Client: The target is a phage head morphogenesis domain-containing protein from Ralstonia pickettii: MLKRLLGFATGTKTKVQKAAEKVCIPVGFANYTAADFASQFNIDPIMAQRVAMDYAALFSNGSAQQFGAAVAARPRDLAHLSDLIASRYGLVKENAVPISRFFSMVAIAREAQRRMVELSITKAAWVSLEGVPFACHSALSGTEFNPQIGLRTEGEFVLPATRFDCQCFYQVKLDF

The starting design is a 73-residue minibinder: MDLKELYKELKKGKFGSPEERREAVRLLVKDFARGAFNPEVIRRFIKGNAEKLGVDPDDFTEDEVDEMIREAD

The two are predicted to dock like this:
Amino acid sequence: MLKRLLGFATGTKTKVQKAAEKVCIPVGFANYTAADFASQFNIDPIMAQRVAMDYAALFSNGSAQQFGAAVAARPRDLAHLSDLIASRYGLVKENAVPISRFFSMVAIAREAQRRMVELSITKAAWVSLEGVPFACHSALSGTEFNPQIGLRTEGEFVLPATRFDCQCFYQVKLDF
Amino acid sequence: MDLKELYKELKKGKFGSPEERREAVRLLVKDFARGAFNPEVIRRFIKGNAEKLGVDPDDFTEDEVDEMIREAD
Repeated sequence: MLKRLLGFATGTKTKVQKAAEKVCIPVGFANYTAADFASQFNIDPIMAQRVAMDYAALFSNGSAQQFGAAVAARPRDLAHLSDLIASRYGLVKENAVPISRFFSMVAIAREAQRRMVELSITKAAWVSLEGVPFACHSALSGTEFNPQIGLRTEGEFVLPATRFDCQCFYQVKLDF
Repeated sequence: MDLKELYKELKKGKFGSPEERREAVRLLVKDFARGAFNPEVIRRFIKGNAEKLGVDPDDFTEDEVDEMIREAD
């Protein structure tokens, strides 16, 4: 009974509900904080807050998020993304490159995830390249997982190329 | 045709002539390349799924794969 009266507030979403909807990190992606970005990219806390907000914006669907759309339009053009990032944060281009590489990687991984959902592909094998300078997740190589959600590890789902310095990818396994 | 329709036709098996199937797979791969950050993703996709797709993986040379990746940029 009382819940239906409180329902009048659900006819108009609250600021908290709207904020939560705009900062929803998809399954398989990291819920990085501003502190994580500050540490990873060696940037001050105010800039790290802006990076964290822009990271979340990469997952927003549609034109309402101009930055996310700009990254998604040319996610593999690192020179362009580095210029965009340098201008946006007031960085020299050299210092923008690591951030642009990460945003590129995440945007590409999200597009791949959407394709797996679109095509109903639910099987893939984790691939960790040997001999690379930043070998990561080598123990996971060959492990099957659902590329729509990621591989469950330590209480969360992890997709390849969604964590700092991760160079892993996956091999789709068609099931027909 | 769009990606879902192309994929659905490939799932039906003996899609057209061998050349038509190879071209259909080429179009699918080019679309996947837009979501690939590492060219090896494309090479492994073709090699690992060629039989299911009804194509000969040797028909997709390294030069052709590299060209498909460049065209996706």

Where do they meet?

Consultant: Binder helices 1 and 2 lie against the target helix bearing Arg115 and Leu119, while helix 3 follows the target's strand and tail from Phe169 to Phe176. The target's Arg76 loop also makes contact. All structures and effects here come from computation and remain unverified by experiment. Each step makes replacements in the parent, the best binder so far.

Client: What does Y7V/N49Y do, in helices 1 and 3?

Consultant: It is predicted to bind more weakly. Tyr7 rests against target Leu119, Ile121, Leu174 and Phe176, whereas valine only grazes Leu119. Asn49 hydrogen-bonds to the target backbone at Val172 and Leu174; tyrosine keeps just the Val172 bond. The binder also shifts, and either replacement could be responsible.

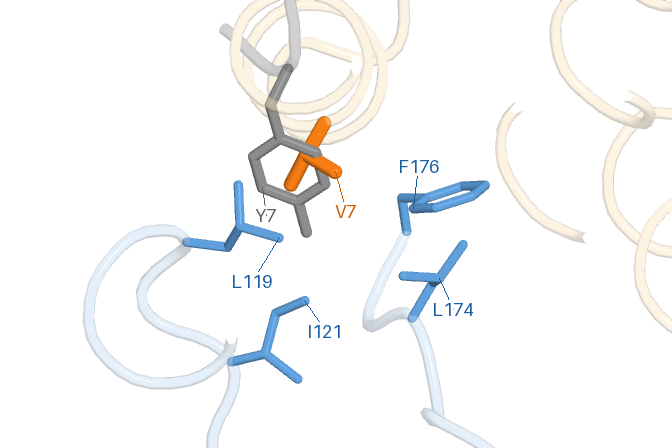
Y7V beside target Leu119, Ile121, Leu174 and Phe176, with the old side chain gray, the new orange and target residues blue. Here and below, any dashes link polar atoms that lie close in one sampled model; the text goes by what most predictions agree on, which may be fewer bonds.

Client: And D73L, at the binder's C-terminus?

Consultant: Predicted binding is much worse, with no reliable placement on the target. Asp73 forms a salt bridge with target Arg76. Leucine's uncharged side chain cannot, which probably explains the loss.

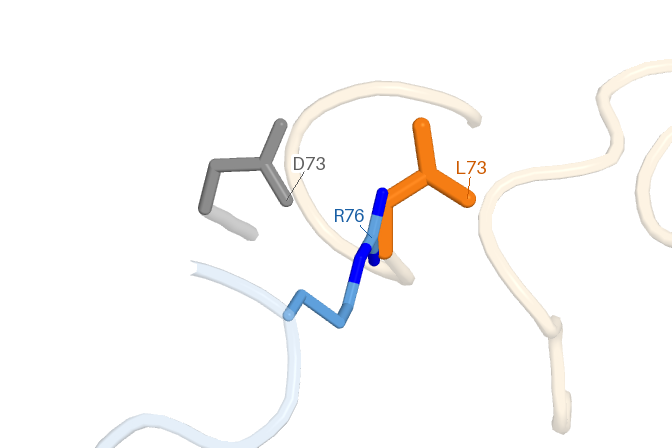
D73L near target Arg76, overlaid on the parent's pose.

Client: What about Y7E/I69V, in helices 1 and 4?

Consultant: This pair is predicted to bind far more weakly, and its position is uncertain. Glutamate would bring a charge into Tyr7's hydrophobic surroundings, while Ile69 only brushes target Arg76. That makes Y7E the likelier cause, though it isn't isolated.

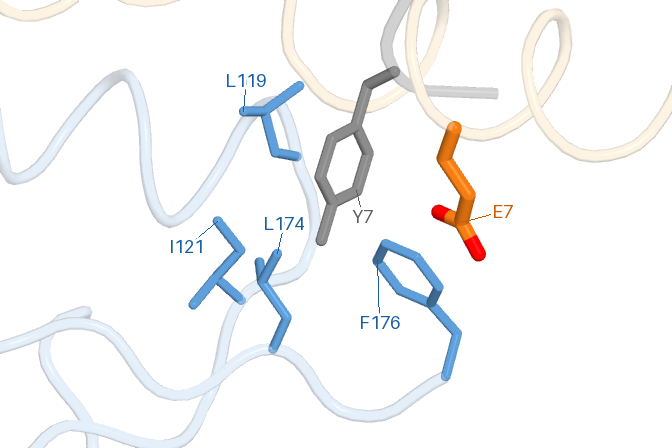
Y7E overlaid on the parent's pose, with target Leu119, Ile121, Leu174 and Phe176.

Client: How does K11I/R44A fare, in helices 1 and 3?

Consultant: It is predicted to bind much worse, without a dependable pose. Lys11 leans on target Phe176, and Arg44 lies across target Val127, Phe169 and Gln171. Both long side chains offer carbon surface as well as charge, so shortening either may sacrifice packing.

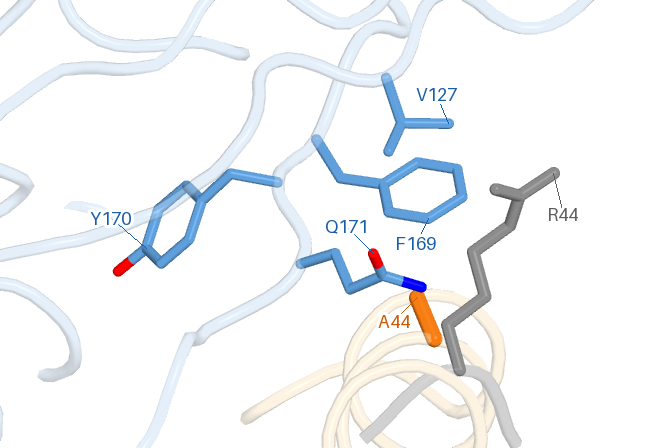
R44A with target Val127, Phe169, Tyr170 and Gln171.

Client: And Y7F/G48F, in those same helices?

Consultant: Much weaker binding is predicted, and no trustworthy arrangement emerges. Position 7 keeps its ring but loses its hydroxyl. Gly48 sits just within reach of target Gln171, where a bulky ring might not fit. The two effects can't be separated.

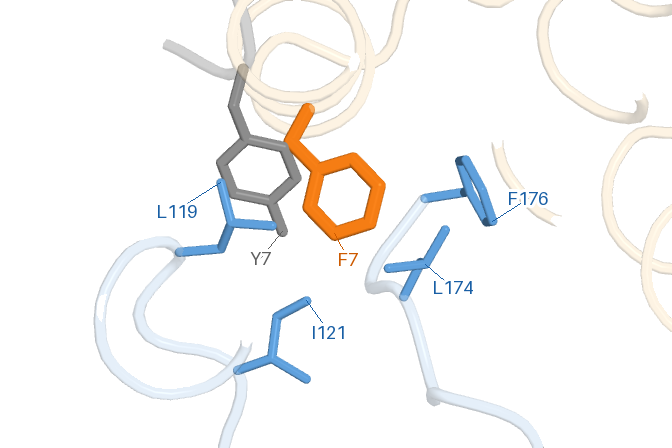
Y7F among target Leu119, Ile121, Leu174 and Phe176.

Client: What happens with V41M, in helix 3?

Consultant: It is predicted to bind far more tightly and becomes the parent. Valine contacts target Phe169; methionine keeps that contact and adds Tyr170. Its longer, flexible, nonpolar side chain seems to fit this aromatic stretch more fully.

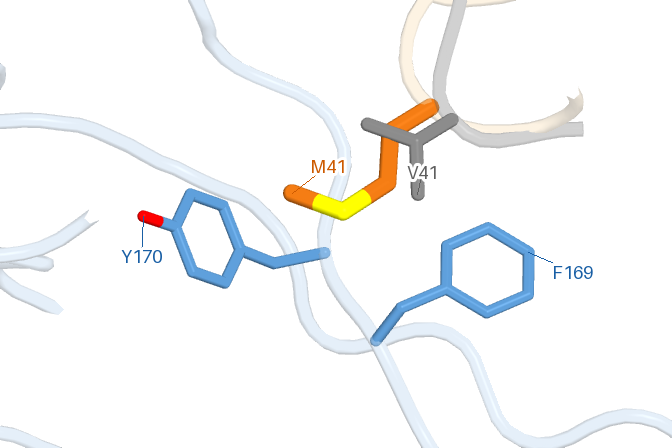
V41M beside target Phe169 and Tyr170.

Client: What about V25F/F32A, both in helix 2?

Consultant: The pair is predicted to bind much more weakly. Position 25 has no lasting target contact before or after. Phe32 presses against target Arg115 and Leu119, which alanine cannot reach, and Met41 loses target Tyr170. The missing ring is a plausible cause, but Phe25 could also disturb the binder's fold.

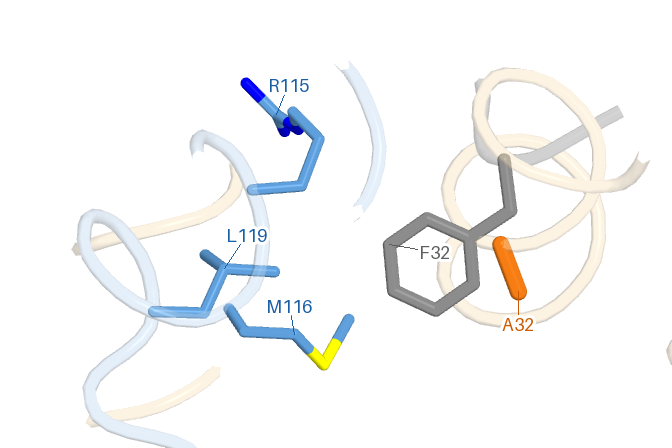
F32A with target Arg115, Met116 and Leu119.

Client: And F45N, in helix 3?

Consultant: It is predicted to bind far worse, with no convincing pose. Phe45 covers target Val172 and Leu174, and a small polar amide is probably a poor partner for those hydrophobic residues.

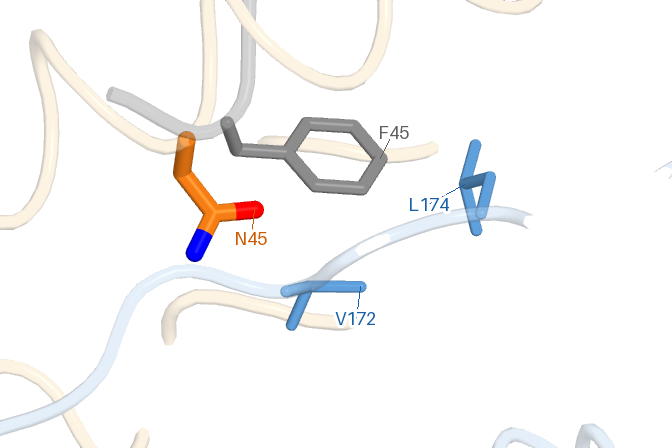
F45N overlaid on the parent's pose, near target Val172 and Leu174.

Client: What does R34K/F37P do, in helix 2 and the following loop?

Consultant: It is predicted to bind better, so both replacements join Met41 in the parent. Arg34 only skims target Arg76. Lys34 makes a backbone hydrogen bond with it and lies against target Arg115, despite their like charges. Phe37 contacts target Ala112, Met116 and Val172 in the outgoing parent, whereas Pro37 meets Phe169. Binder Asp31 also gains a backbone hydrogen bond with Arg115. Proline may stiffen the loop usefully, but neither replacement can take sole credit.

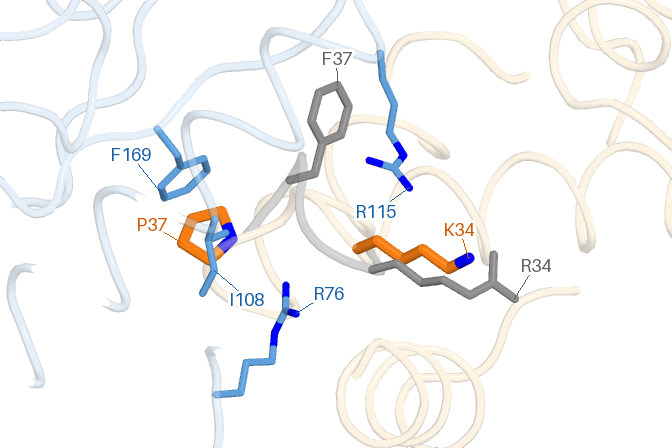
R34K/F37P with target Arg76, Ile108, Arg115 and Phe169, the old binder overlaid on the new pose.

Client: And A36M, in that loop?

Consultant: Predicted binding is far weaker. Ala36 makes a backbone hydrogen bond with target Arg76; methionine instead contacts target Gln171. Lys34 also loses its hold on Arg76 and Arg115, suggesting that the extra bulk displaces this segment.

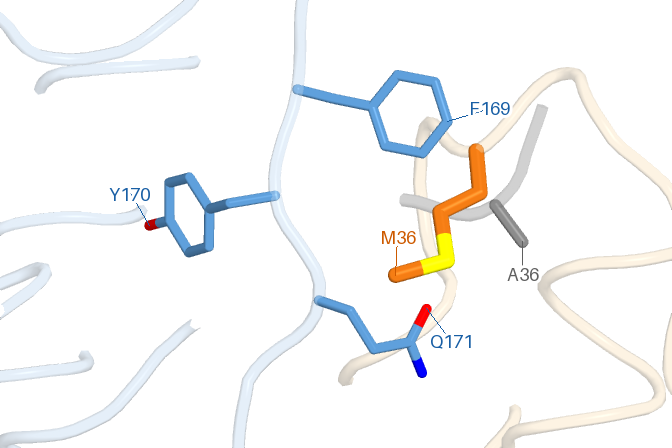
A36M near target Phe169, Tyr170 and Gln171, the old binder overlaid on the new pose.

Client: How about F32A/F45N together?

Consultant: They are predicted to bind much worse, leaving the placement unresolved. In this parent, Phe32 nestles against target Met116, Leu119 and Ile121, and Phe45 against Val172 and Leu174. Removing both rings presumably strips away much of the hydrophobic contact.

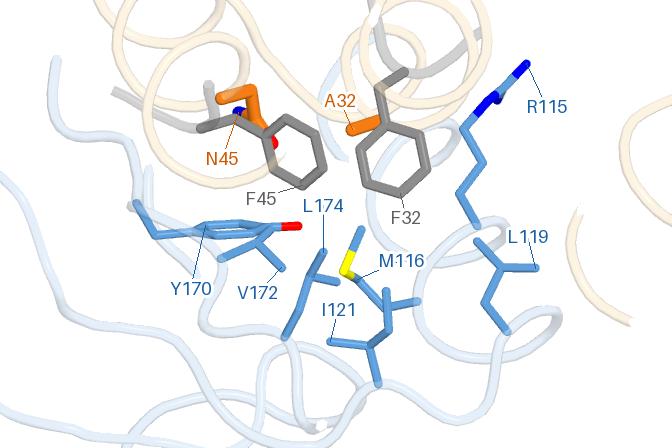
F32A/F45N overlaid on the parent's pose, with target Arg115, Met116, Leu119, Ile121, Tyr170, Val172 and Leu174.

Client: And F45N alone, on this parent?

Consultant: Here too it is predicted to bind far more weakly. The binder shifts, and Asn45 trades the ring's contacts with target Val172 and Leu174 for hydrogen bonds with Tyr170 and Gln171. Binder Ala33 and Ala36 lose their bonds to target Arg76. The new polar contacts apparently cannot compensate.

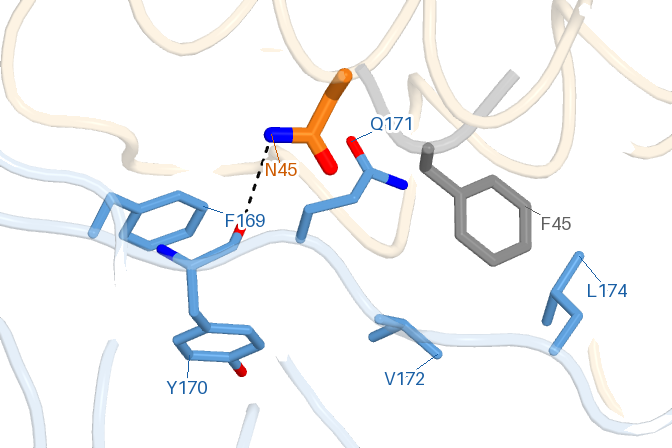
F45N with target Phe169, Tyr170, Gln171, Val172 and Leu174.

Client: What about N49F, further along helix 3?

Consultant: Much worse binding is predicted. Phenylalanine touches target Val172 and Leu174 but cannot make Asn49's hydrogen bonds to their backbone, and Met41 loses target Tyr170. As with tyrosine earlier, a ring seems a poor substitute for an amide here.

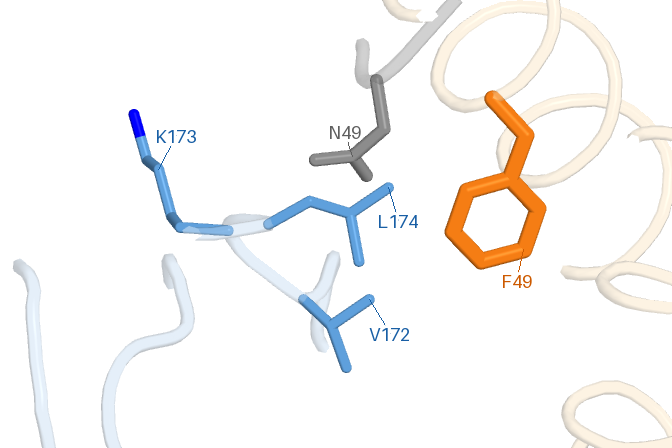
N49F beside target Val172, Lys173 and Leu174.

Client: And G35S/E40R, in helices 2 and 3?

Consultant: That variant is predicted to bind much more weakly. Gly35 lightly touches target Arg76, Ile108, Glu111 and Ala112; serine sits more firmly against the last two. Arg40 keeps Glu40's contact with target Phe169 and adds Leu129. Elsewhere, Asp31 loses its backbone bond with target Arg115, and Asp73 its packing against target Arg76. Crowding or the charge reversal might be responsible; the contacts don't settle it.

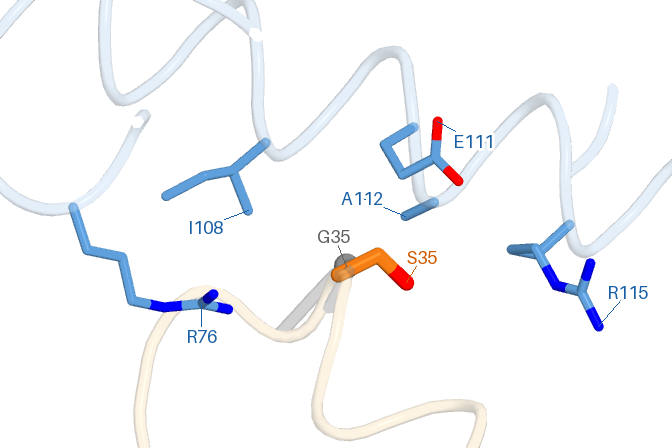
G35S with target Arg76, Ile108, Glu111, Ala112 and Arg115.

Client: What does R44I do, in helix 3?

Consultant: It is predicted to bind far worse, and its pose cannot be trusted. Like alanine, isoleucine lacks arginine's reach and charge, and probably cannot span target Val127, Phe169 and Gln171.

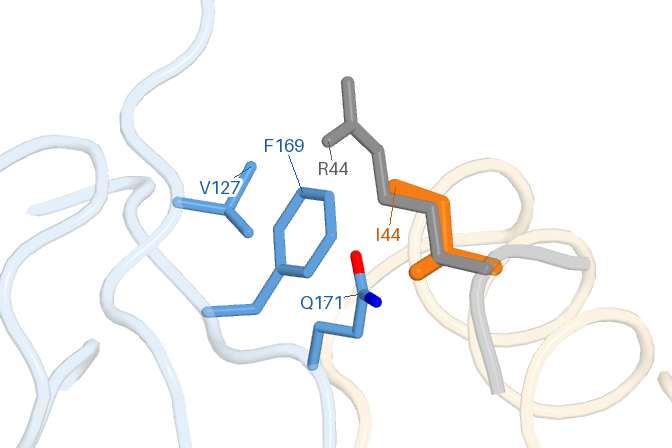
R44I overlaid on the parent's pose, with target Val127, Phe169 and Gln171.

Client: Which design comes out best overall?

Consultant: R34K/F37P/V41M, which has a confidently modelled interface and is predicted to bind far more tightly than the start: MDLKELYKELKKGKFGSPEERREAVRLLVKDFAKGAPNPEMIRRFIKGNAEKLGVDPDDFTEDEVDEMIREAD

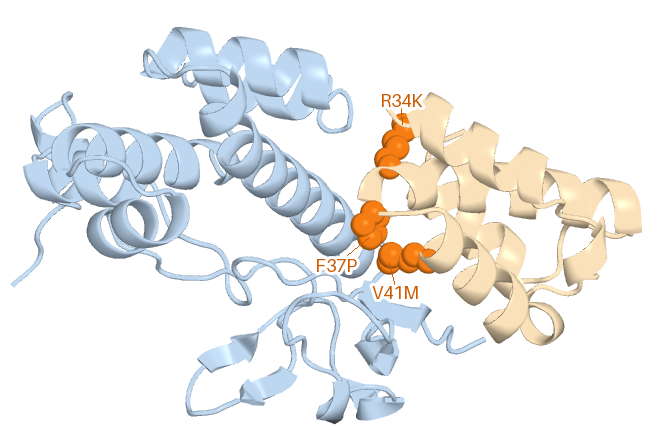
The final complex, with the target pale blue, the binder pale orange and the changed side chains as orange spheres.

Client: So what does this target want from a binder?

Consultant: The predictions favor hydrophobic coverage: Phe45 on target Val172 and Leu174, and Met41 on Phe169 and Tyr170. Tyr7 and Phe32 around target Leu119 and Ile121 also look worth keeping, though neither is replaced alone.

They also favor an amide at 49 for the target backbone, a long arginine at 44 and an acid at 73 for target Arg76. Lys34 and Pro37 are favored as a pair, with a small residue at 36 preserving backbone bonds to Arg76. They disfavor bulk at 36, a ring at 49, shortening 44, removing the charge at 73 and trading the ring at 45 for a small polar group.